# Notebook: a 66-residue minibinder against a Desulfotomaculum dUTP diphosphatase

Target, dUTP diphosphatase from an unclassified Desulfotomaculum (possibly one domain of it): MSCNSVKINAIPLQHIVALPKYAHEDGGDAAADAFAAVIEPVDILPGETCIIPLGFKIQVPDGFMLAILARSGLAAEGIQVPNSPGVVDGNYRGEVCALLYNSLRDKVFTVSRGDRICQVALIPVFNIKWNVVNELPETSRGAGGFGSTGTDIK

Starting binder, a minibinder: MSRRFRFGGVTYDVRLADMDSKRASLVFTLPDGSEKTVSFAARQPFADDDEALEYYARLAWPHIRR

Backbone model:
Amino acid sequence: MSCNSVKINAIPLQHIVALPKYAHEDGGDAAADAFAAVIEPVDILPGETCIIPLGFKIQVPDGFMLAILARSGLAAEGIQVPNSPGVVDGNYRGEVCALLYNSLRDKVFTVSRGDRICQVALIPVFNIKWNVVNELPETSRGAGGFGSTGTDIK
Amino acid sequence: MSRRFRFGGVTYDVRLADMDSKRASLVFTLPDGSEKTVSFAARQPFADDDEALEYYARLAWPHIRR
């Protein structure tokens, strides 16, 4: 268990419901469900964006970020995380929040206290040190970006 | 009430447009004069509007910067 875990300092705030929880007890989940820490139900109208508190602060360790991700069930119902993934890095000490957007035309989405409104994952990140070159090594795909064509059978 | 905040080298004027038991809304005035409104689900009460403005402005900044 310890090989795949990173200990992270967190401060639960008074309005927290729970710290994020992995859905499966057997482990192996890439992300944990995060809970809306609203006091009362909040309506997000069609076309509206609202910031929803998750009720905790976090110290993201160097070399990592906390990603805030949409849940597939909510995304299928038209509820998006418009800055997906949301990025929490080591410089942020405010309350962790999810940004939710209701893409539906005429249906209100209500966030209730304790709703699983997003997922969070701890992701290793690396700074880029650019090495500028004059050409790149050839590959089978070459410069054929989208929908590669010209595949030679013979 | 309106306050000036400097985030990421940019100065914003921020006012608390509305706040009730469910929501708070902030309006950011950007240097080009345009306005962006950000809504928050309410949390526990603050001691006064200035404390609320400080909290929400710092919370909203990463979502409105360019």

## The site

The target belongs to the enzyme family that breaks down dUTP, which helps keep uracil out of DNA. The surface followed here combined strands and loops. The strand residues were Val42 to Ile44, Glu48 to Pro53, Cys97 and Leu99; the loop residues were His15, Val38 to Pro41, Asn83, Tyr92 and Glu95. Greasy side chains such as Ile51 and Leu99 lay near acidic ones, Glu40, Asp43, Glu48 and Glu95. A binder could therefore offer nonpolar surface, positive charge, or a strand whose backbone pairs with the target's.

Structures and outcomes alike were computed, not measured: a model predicted each complex, and each effect on binding was judged from how that model rated the interface. The starting binder had no placement on the target that could be trusted, so its contacts could not be read residue by residue. Each trial below was compared with the working design, meaning the best one so far.

## Trial 1: A41E

Ala41 sat in the binder's strand 4. The substitution exchanged its small, nonpolar side chain for a longer, negatively charged one. No dependable contact was known for Ala41.

Predicted binding was weaker, and the working design stayed as it was. Glu41 had no reliable placement either, so the contacts did not explain the result. A negative charge near an acidic surface may have been unwelcome.

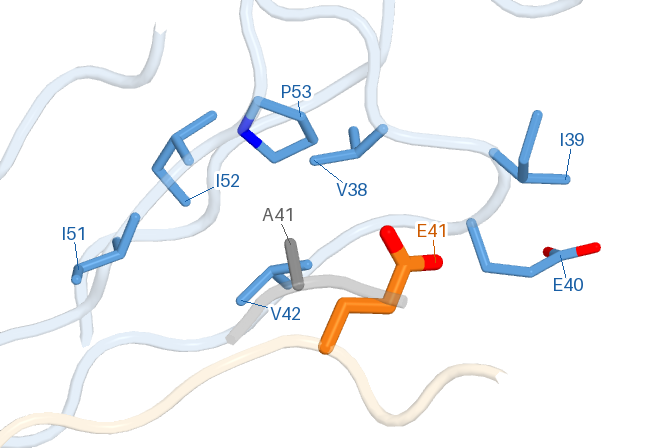
Close-up of A41E, with the old side chain in gray, the new one in orange and target residues, including Val38, Glu40 and Ile51, in blue. Each close-up shows one of several predicted models, with close polar atoms joined by dashes; the description keeps to bonds found in a majority of the models.

## Trial 2: Q44A

Gln44 lay in a binder loop just after strand 4, with no contact that could be trusted. Alanine removed its polar amide and most of its length.

The modelled interaction was essentially unchanged, and the substitution was not carried forward. With no reliable placement before or after, the trial said little about what this position does.

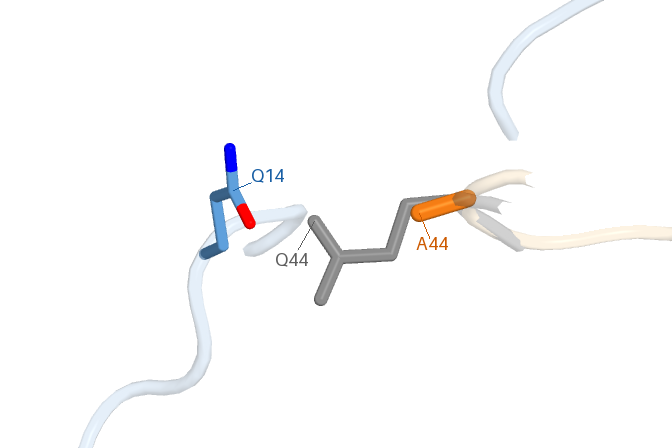
Close-up of Q44A, with the target's Gln14 drawn.

## Trial 3: F40D

Phe40, in strand 4 of the binder, was a large aromatic residue without a dependable contact. The substitution put a short, negatively charged aspartate there.

No clear change in binding was predicted, and Phe40 was kept. So drastic a swap might have been expected to matter, but neither version was placed reliably, so the lack of effect could not be taken as tolerance.

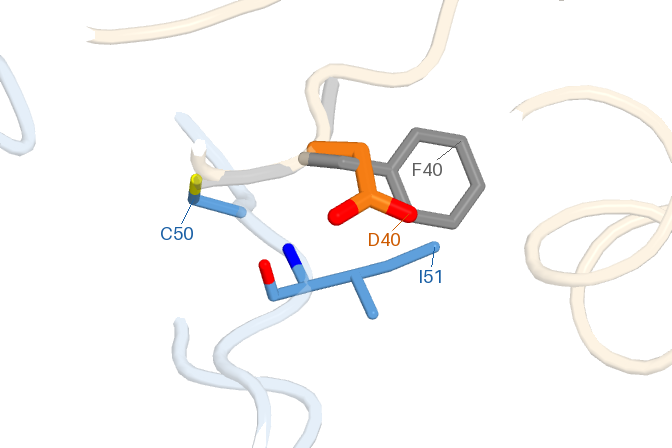
Close-up of F40D, with the target's Cys50 and Ile51 drawn.

## Trial 4: S21M

Ser21 was a small polar residue in a binder loop, again with no trustworthy contact. Methionine made it longer and nonpolar.

Affinity was expected to stay about the same, and the working design kept Ser21. Met21 had no reliable placement, and the contacts gave no basis for preferring either side chain.

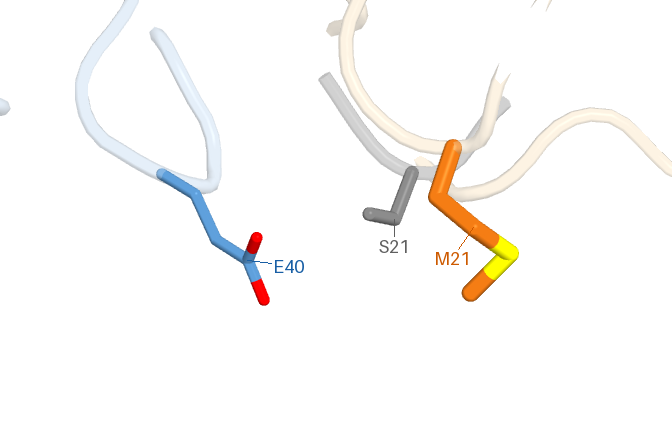
Close-up of S21M, with the target's Glu40 drawn.

## Trial 5: A42V

Ala42 was in the loop directly after strand 4, its contacts unresolved. Valine added bulk while keeping the position nonpolar.

The substitution was predicted to weaken binding and was set aside. Val42 of the binder was not reliably placed. The added bulk may have fitted poorly, though no contact showed this.

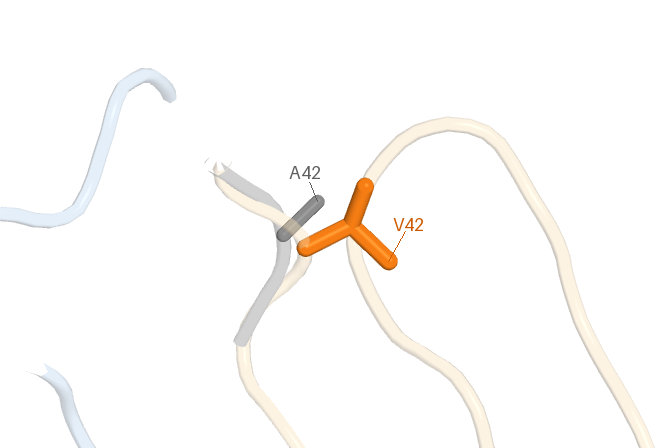
Close-up of A42V, with no target residue near enough to be drawn.

## Trial 6: R43T

Arg43 came next in the same loop, a long, positively charged residue with no dependable contact. Threonine was shorter and uncharged, with a small methyl group beside its hydroxyl.

Predicted binding was stronger, and R43T was carried forward. Thr43 was now placed against the target's His15 and Pro53. A compact, partly nonpolar side chain probably suited that pair.

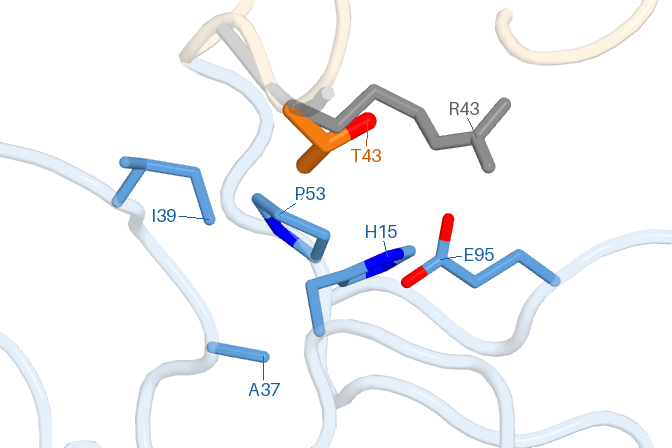
Close-up of R43T, with target residues including His15, Pro53 and Glu95 drawn.

## Trial 7: S39A

In the new working design, Ser39 of strand 4 lay against the target's Cys50, and its backbone hydrogen-bonded with the backbone of Ile51. Alanine removed the hydroxyl and left a smaller side chain.

The modelled interaction got weaker, and Ser39 stayed. Ala39 lost its reliable placement, and both contacts went with it. The smaller side chain may have given too little surface against Cys50.

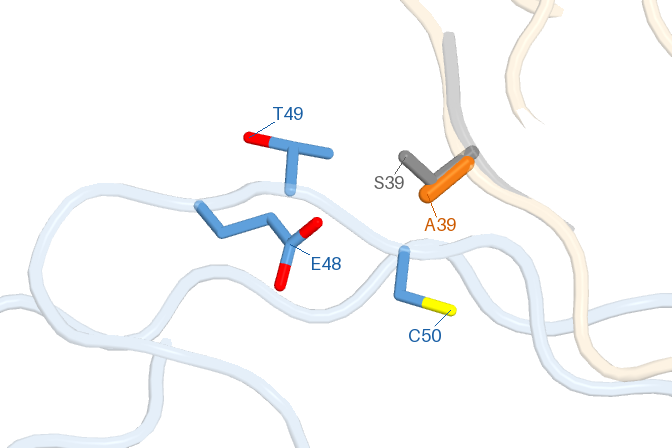
Close-up of S39A, with the target's Glu48, Thr49 and Cys50 drawn.

## Trial 8: A42L

Ala42 now made only slight contact with the target's Ile39. Leucine offered a much larger nonpolar side chain at this loop position.

Affinity was expected to fall, and alanine was retained. Leu42 had no dependable placement. As with valine here, extra bulk brought no predicted benefit, perhaps because there was little room for it.

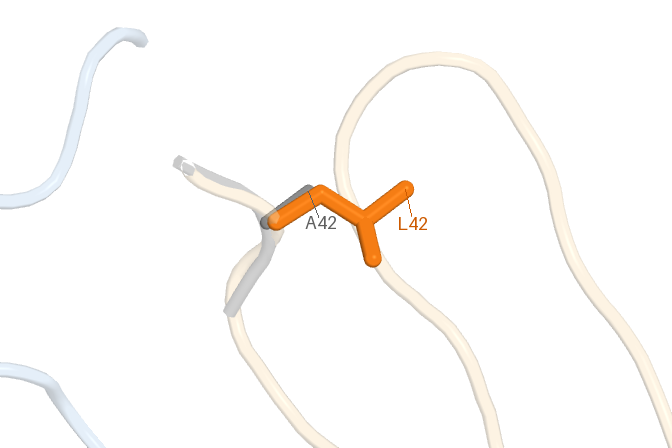
Close-up of A42L, with no target residue near enough to be drawn.

## Trial 9: S39V

Ser39 still touched the target's Cys50 and paired through its backbone with Ile51. This substitution replaced the hydroxyl with a branched, nonpolar side chain.

Predicted binding held about level, so the working design did not change. Val39 kept the contact with Cys50, and its backbone hydrogen-bonded with both Thr49 and Ile51. Valine had enough surface to maintain the contact, which may be why it fared better than alanine.

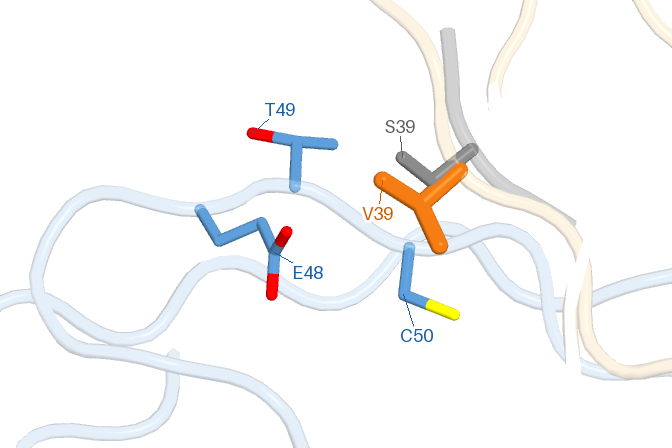
Close-up of S39V, with the target's Glu48, Thr49 and Cys50 drawn.

## Trial 10: K22E

Lys22, in a binder loop, rested against the target's Glu40. The substitution reversed its charge from positive to negative.

It was predicted to weaken binding, and Lys22 was kept. Glu22 was not reliably placed. The likely reason was charge: lysine is attracted to Glu40, while a second glutamate would be repelled by it.

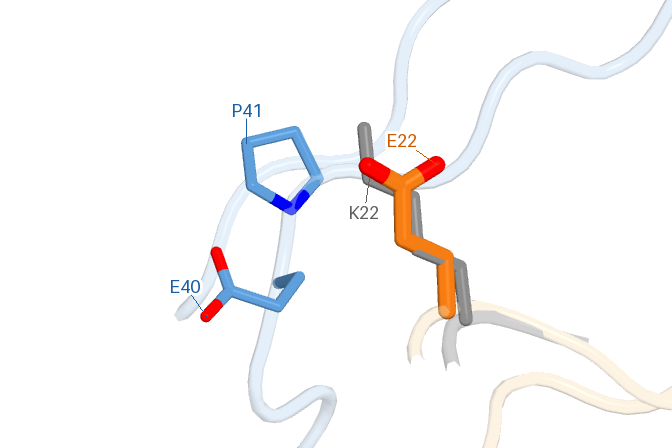
Close-up of K22E, with the target's Glu40 and Pro41 drawn.

## Trial 11: A41M

Ala41 lay against the target's Val42, and its backbone hydrogen-bonded with that of Ile51. Methionine kept the position nonpolar but made the side chain far longer.

The modelled interaction became weaker, and the substitution was dropped. Met41 lost its dependable placement, including the strand pairing. Size was the probable problem, since polarity had barely changed.

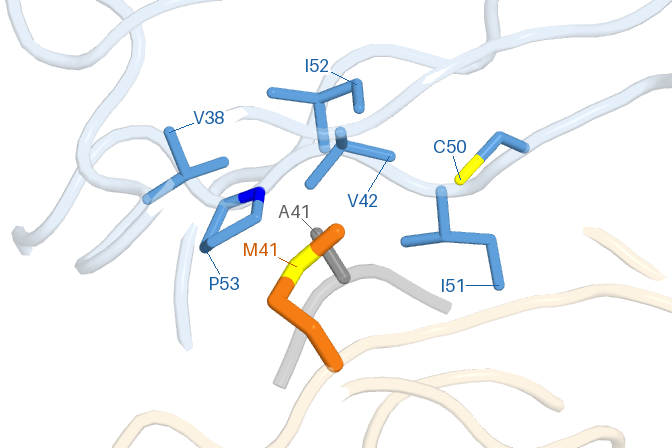
Close-up of A41M, with target residues including Val38, Val42 and Ile51 drawn.

## Trial 12: F40M

Phe40 lay against the target's Ile51. Methionine replaced its rigid aromatic ring with a flexible, nonpolar chain.

Binding was predicted to be much stronger, and F40M joined the working design. Met40 still rested on Ile51, and Ser21 gained a hydrogen bond to Glu40. Elsewhere there were losses: Ser39 no longer touched Cys50, and His63 gave up a hydrogen bond to Asn83 and its contact with Leu99. The contact list alone did not account for so large a gain; a flexible side chain may simply have fitted Ile51 better.

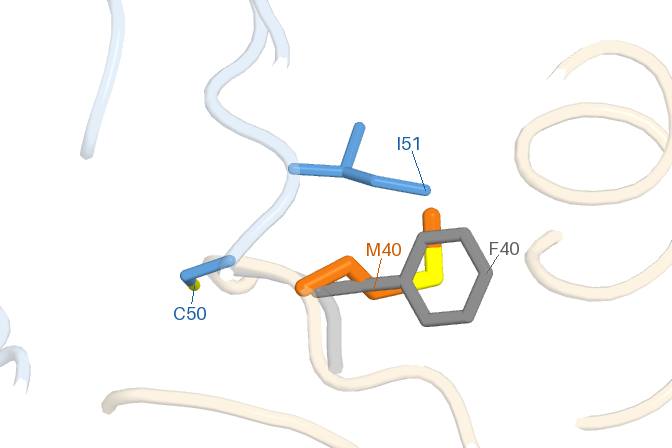
Close-up of F40M, with the target's Cys50 and Ile51 drawn.

## Trial 13: H63F

His63, in the binder's helix 1, touched the target's Ile51. Phenylalanine substituted a larger, fully nonpolar ring.

The modelled interaction grew stronger, and H63F was carried forward. Phe63 reached Ile51, Cys97 and Leu99, although the binder's own Val38 lost its contact with Ile51. A greasy aromatic ring was a natural match for this mostly nonpolar patch.

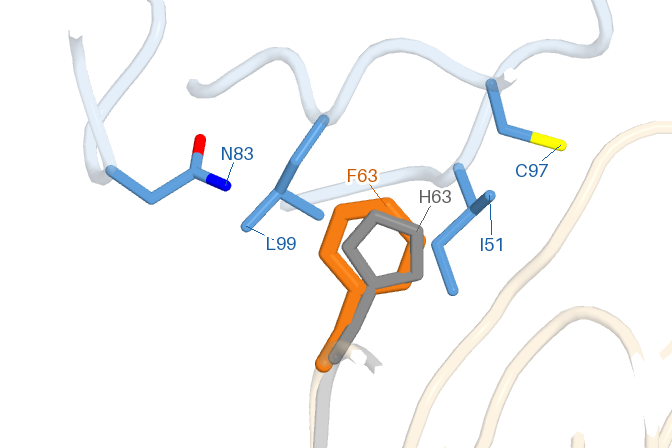
Close-up of H63F, with the target's Ile51, Asn83, Cys97 and Leu99 drawn.

## Trial 14: D20R

Asp20, in the binder's strand 2, had no lasting contact with the target. Arginine reversed its charge and lengthened it.

Predicted binding was far weaker, and Asp20 was restored. Arg20 made no lasting contact either, so the interface did not explain the loss. An effect within the binder itself was possible but not shown.

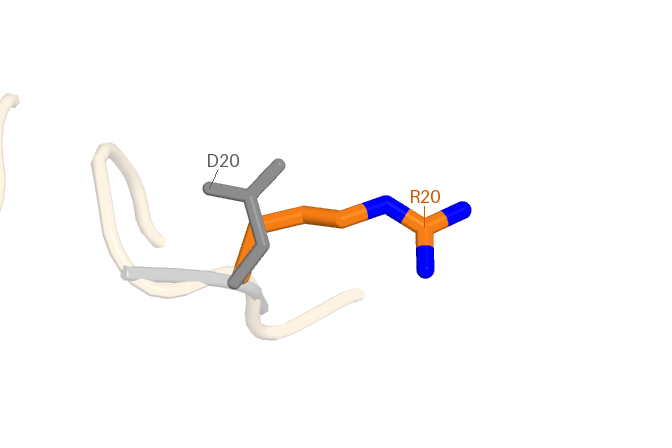
Close-up of D20R, with no target residue near enough to be drawn.

## Trial 15: Q44A

The substitution from Trial 2 was repeated in the changed working design. Gln44 now lightly touched the target's Ile39.

This time affinity was expected to drop, and Gln44 stayed. Ala44 made the same slight contact, and Tyr55 even gained a hydrogen bond to Glu95. The listed contacts therefore left the weaker prediction unexplained.

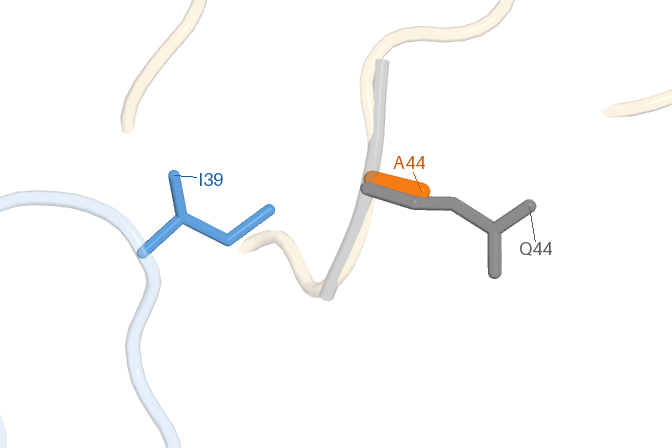
Close-up of Q44A in the later working design, with the target's Ile39 drawn.

## Trial 16: Y55I

Tyr55, in helix 1, lightly touched the target's His15 and Glu95. Isoleucine removed both the aromatic ring and the hydroxyl.

A large loss of binding was predicted, and tyrosine was kept. Ile55 had no lasting contact. Ser21 lost its hydrogen bond to Glu40, while Ala41 and Ala42 lost their contacts with the target's Val38 and Ile39. New contacts from Arg23 and the binder's Val38 did not compensate. Such spread-out changes suggested that Tyr55 helped hold the binder in position.

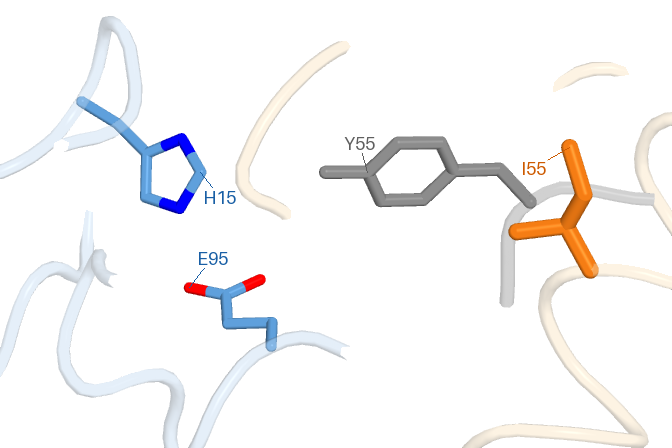
Close-up of Y55I, with the target's His15 and Glu95 drawn.

## Trial 17: A41N

Ala41 now lay against the target's Val38 and still paired through its backbone with Ile51. Asparagine was larger and polar.

The substitution was predicted to weaken binding severely, and alanine remained. Asn41 had no dependable placement. A bulkier, polar side chain probably suited the spot beside Val38 poorly.

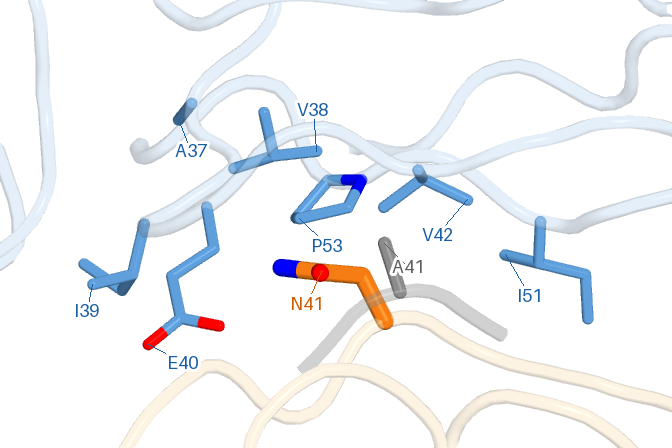
Close-up of A41N, with target residues including Val38, Glu40 and Ile51 drawn.

## Trial 18: R23F

Arg23, in the binder's strand 3, formed a salt bridge with the target's Glu48 and a hydrogen bond to the backbone of Asp43. Phenylalanine offered an uncharged aromatic ring instead.

Predicted binding was weaker, and Arg23 was retained. Phe23 made no lasting contact. It could not replace the salt bridge, which was the likeliest reason for the loss.

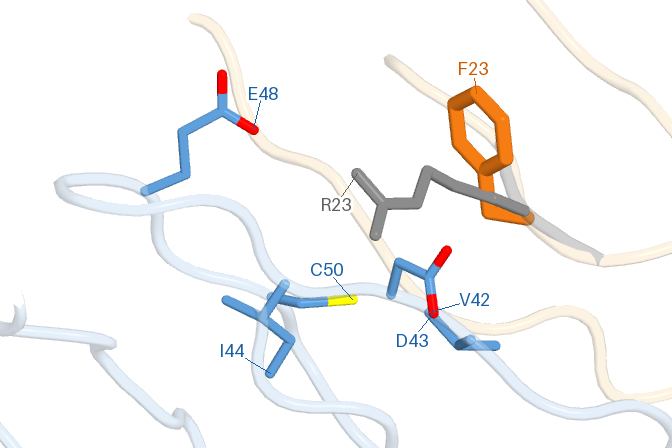
Close-up of R23F, with target residues including Asp43, Glu48 and Cys50 drawn.

## Trial 19: T43N

Thr43 rested against the target's His15 and Pro53. Asparagine was similar in size but more polar, with an amide in place of the hydroxyl and methyl.

The modelled interaction weakened, and threonine stayed. Asn43 kept both contacts and added a hydrogen bond to Glu95, while Ala42 gained a backbone hydrogen bond with Ile39. On contacts alone it should have done well, so the result remained unexplained.

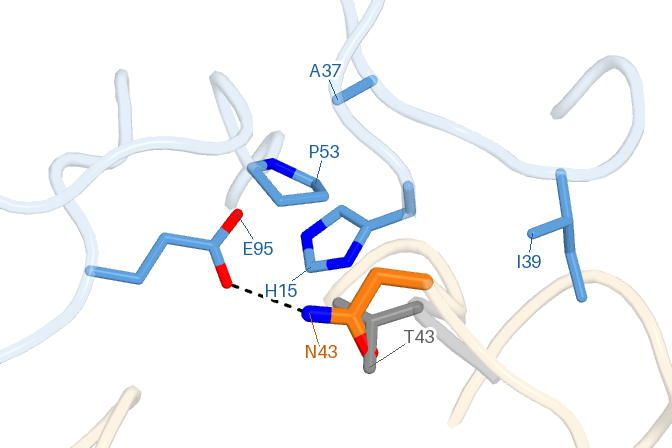
Close-up of T43N, with target residues including His15, Pro53 and Glu95 drawn.

## The final design

The best design was the one reached at H63F. It carried R43T, F40M and H63F, and its predicted binding was far stronger than the starting binder's. Unlike the start, it had an interface the model placed with confidence.

Final binder: MSRRFRFGGVTYDVRLADMDSKRASLVFTLPDGSEKTVSMAATQPFADDDEALEYYARLAWPFIRR

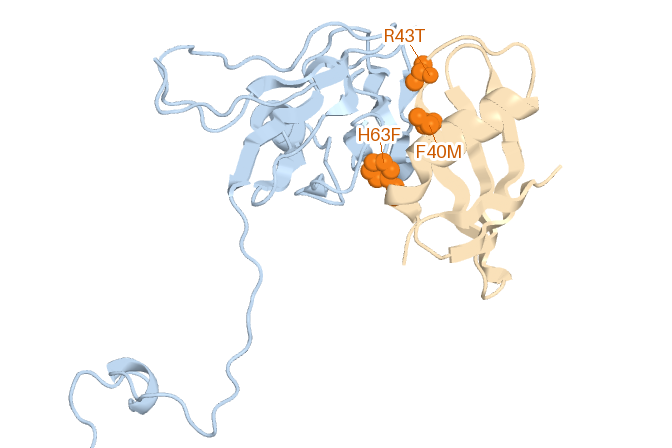
The whole final complex, with the target in pale blue, the binder in pale orange and the side chains that differ from the start as orange spheres.

## What this target wants from a binder

The predictions favored a binder strand paired with the target's strand at Ile51, with nonpolar side chains around it. Backbone hydrogen bonds from Ser39 and Ala41 supplied the pairing. Position 41 favored small, nonpolar alanine: glutamate, methionine and asparagine all did worse. Position 42 also favored alanine over valine or leucine. At position 39, serine and valine were about equal, while alanine was weaker.

Around Ile51, the predictions favored methionine at position 40 and phenylalanine at position 63, where the ring also met Cys97 and Leu99. Threonine at position 43, against His15 and Pro53, was preferred to both arginine and asparagine.

The acidic rim called for positive charge. Lys22 beside Glu40, and Arg23 with Glu48 and Asp43, were both better left alone; glutamate at 22 and phenylalanine at 23 were predicted to cost affinity. Ser21 added a hydrogen bond to Glu40, but its only substitution was tried before the placement was reliable, so its importance stayed open. Leu59, against Glu95, was never varied.

Tyr55 was worth keeping despite its light contacts, and so was Asp20, for reasons the interface did not reveal. Gln44 was less certain, since its loss mattered only in the later design. The main things to avoid were bulk at positions 41 and 42, negative charge facing Glu40, and the assumption that one more hydrogen bond must help: T43N gained contacts and was still predicted to bind less well.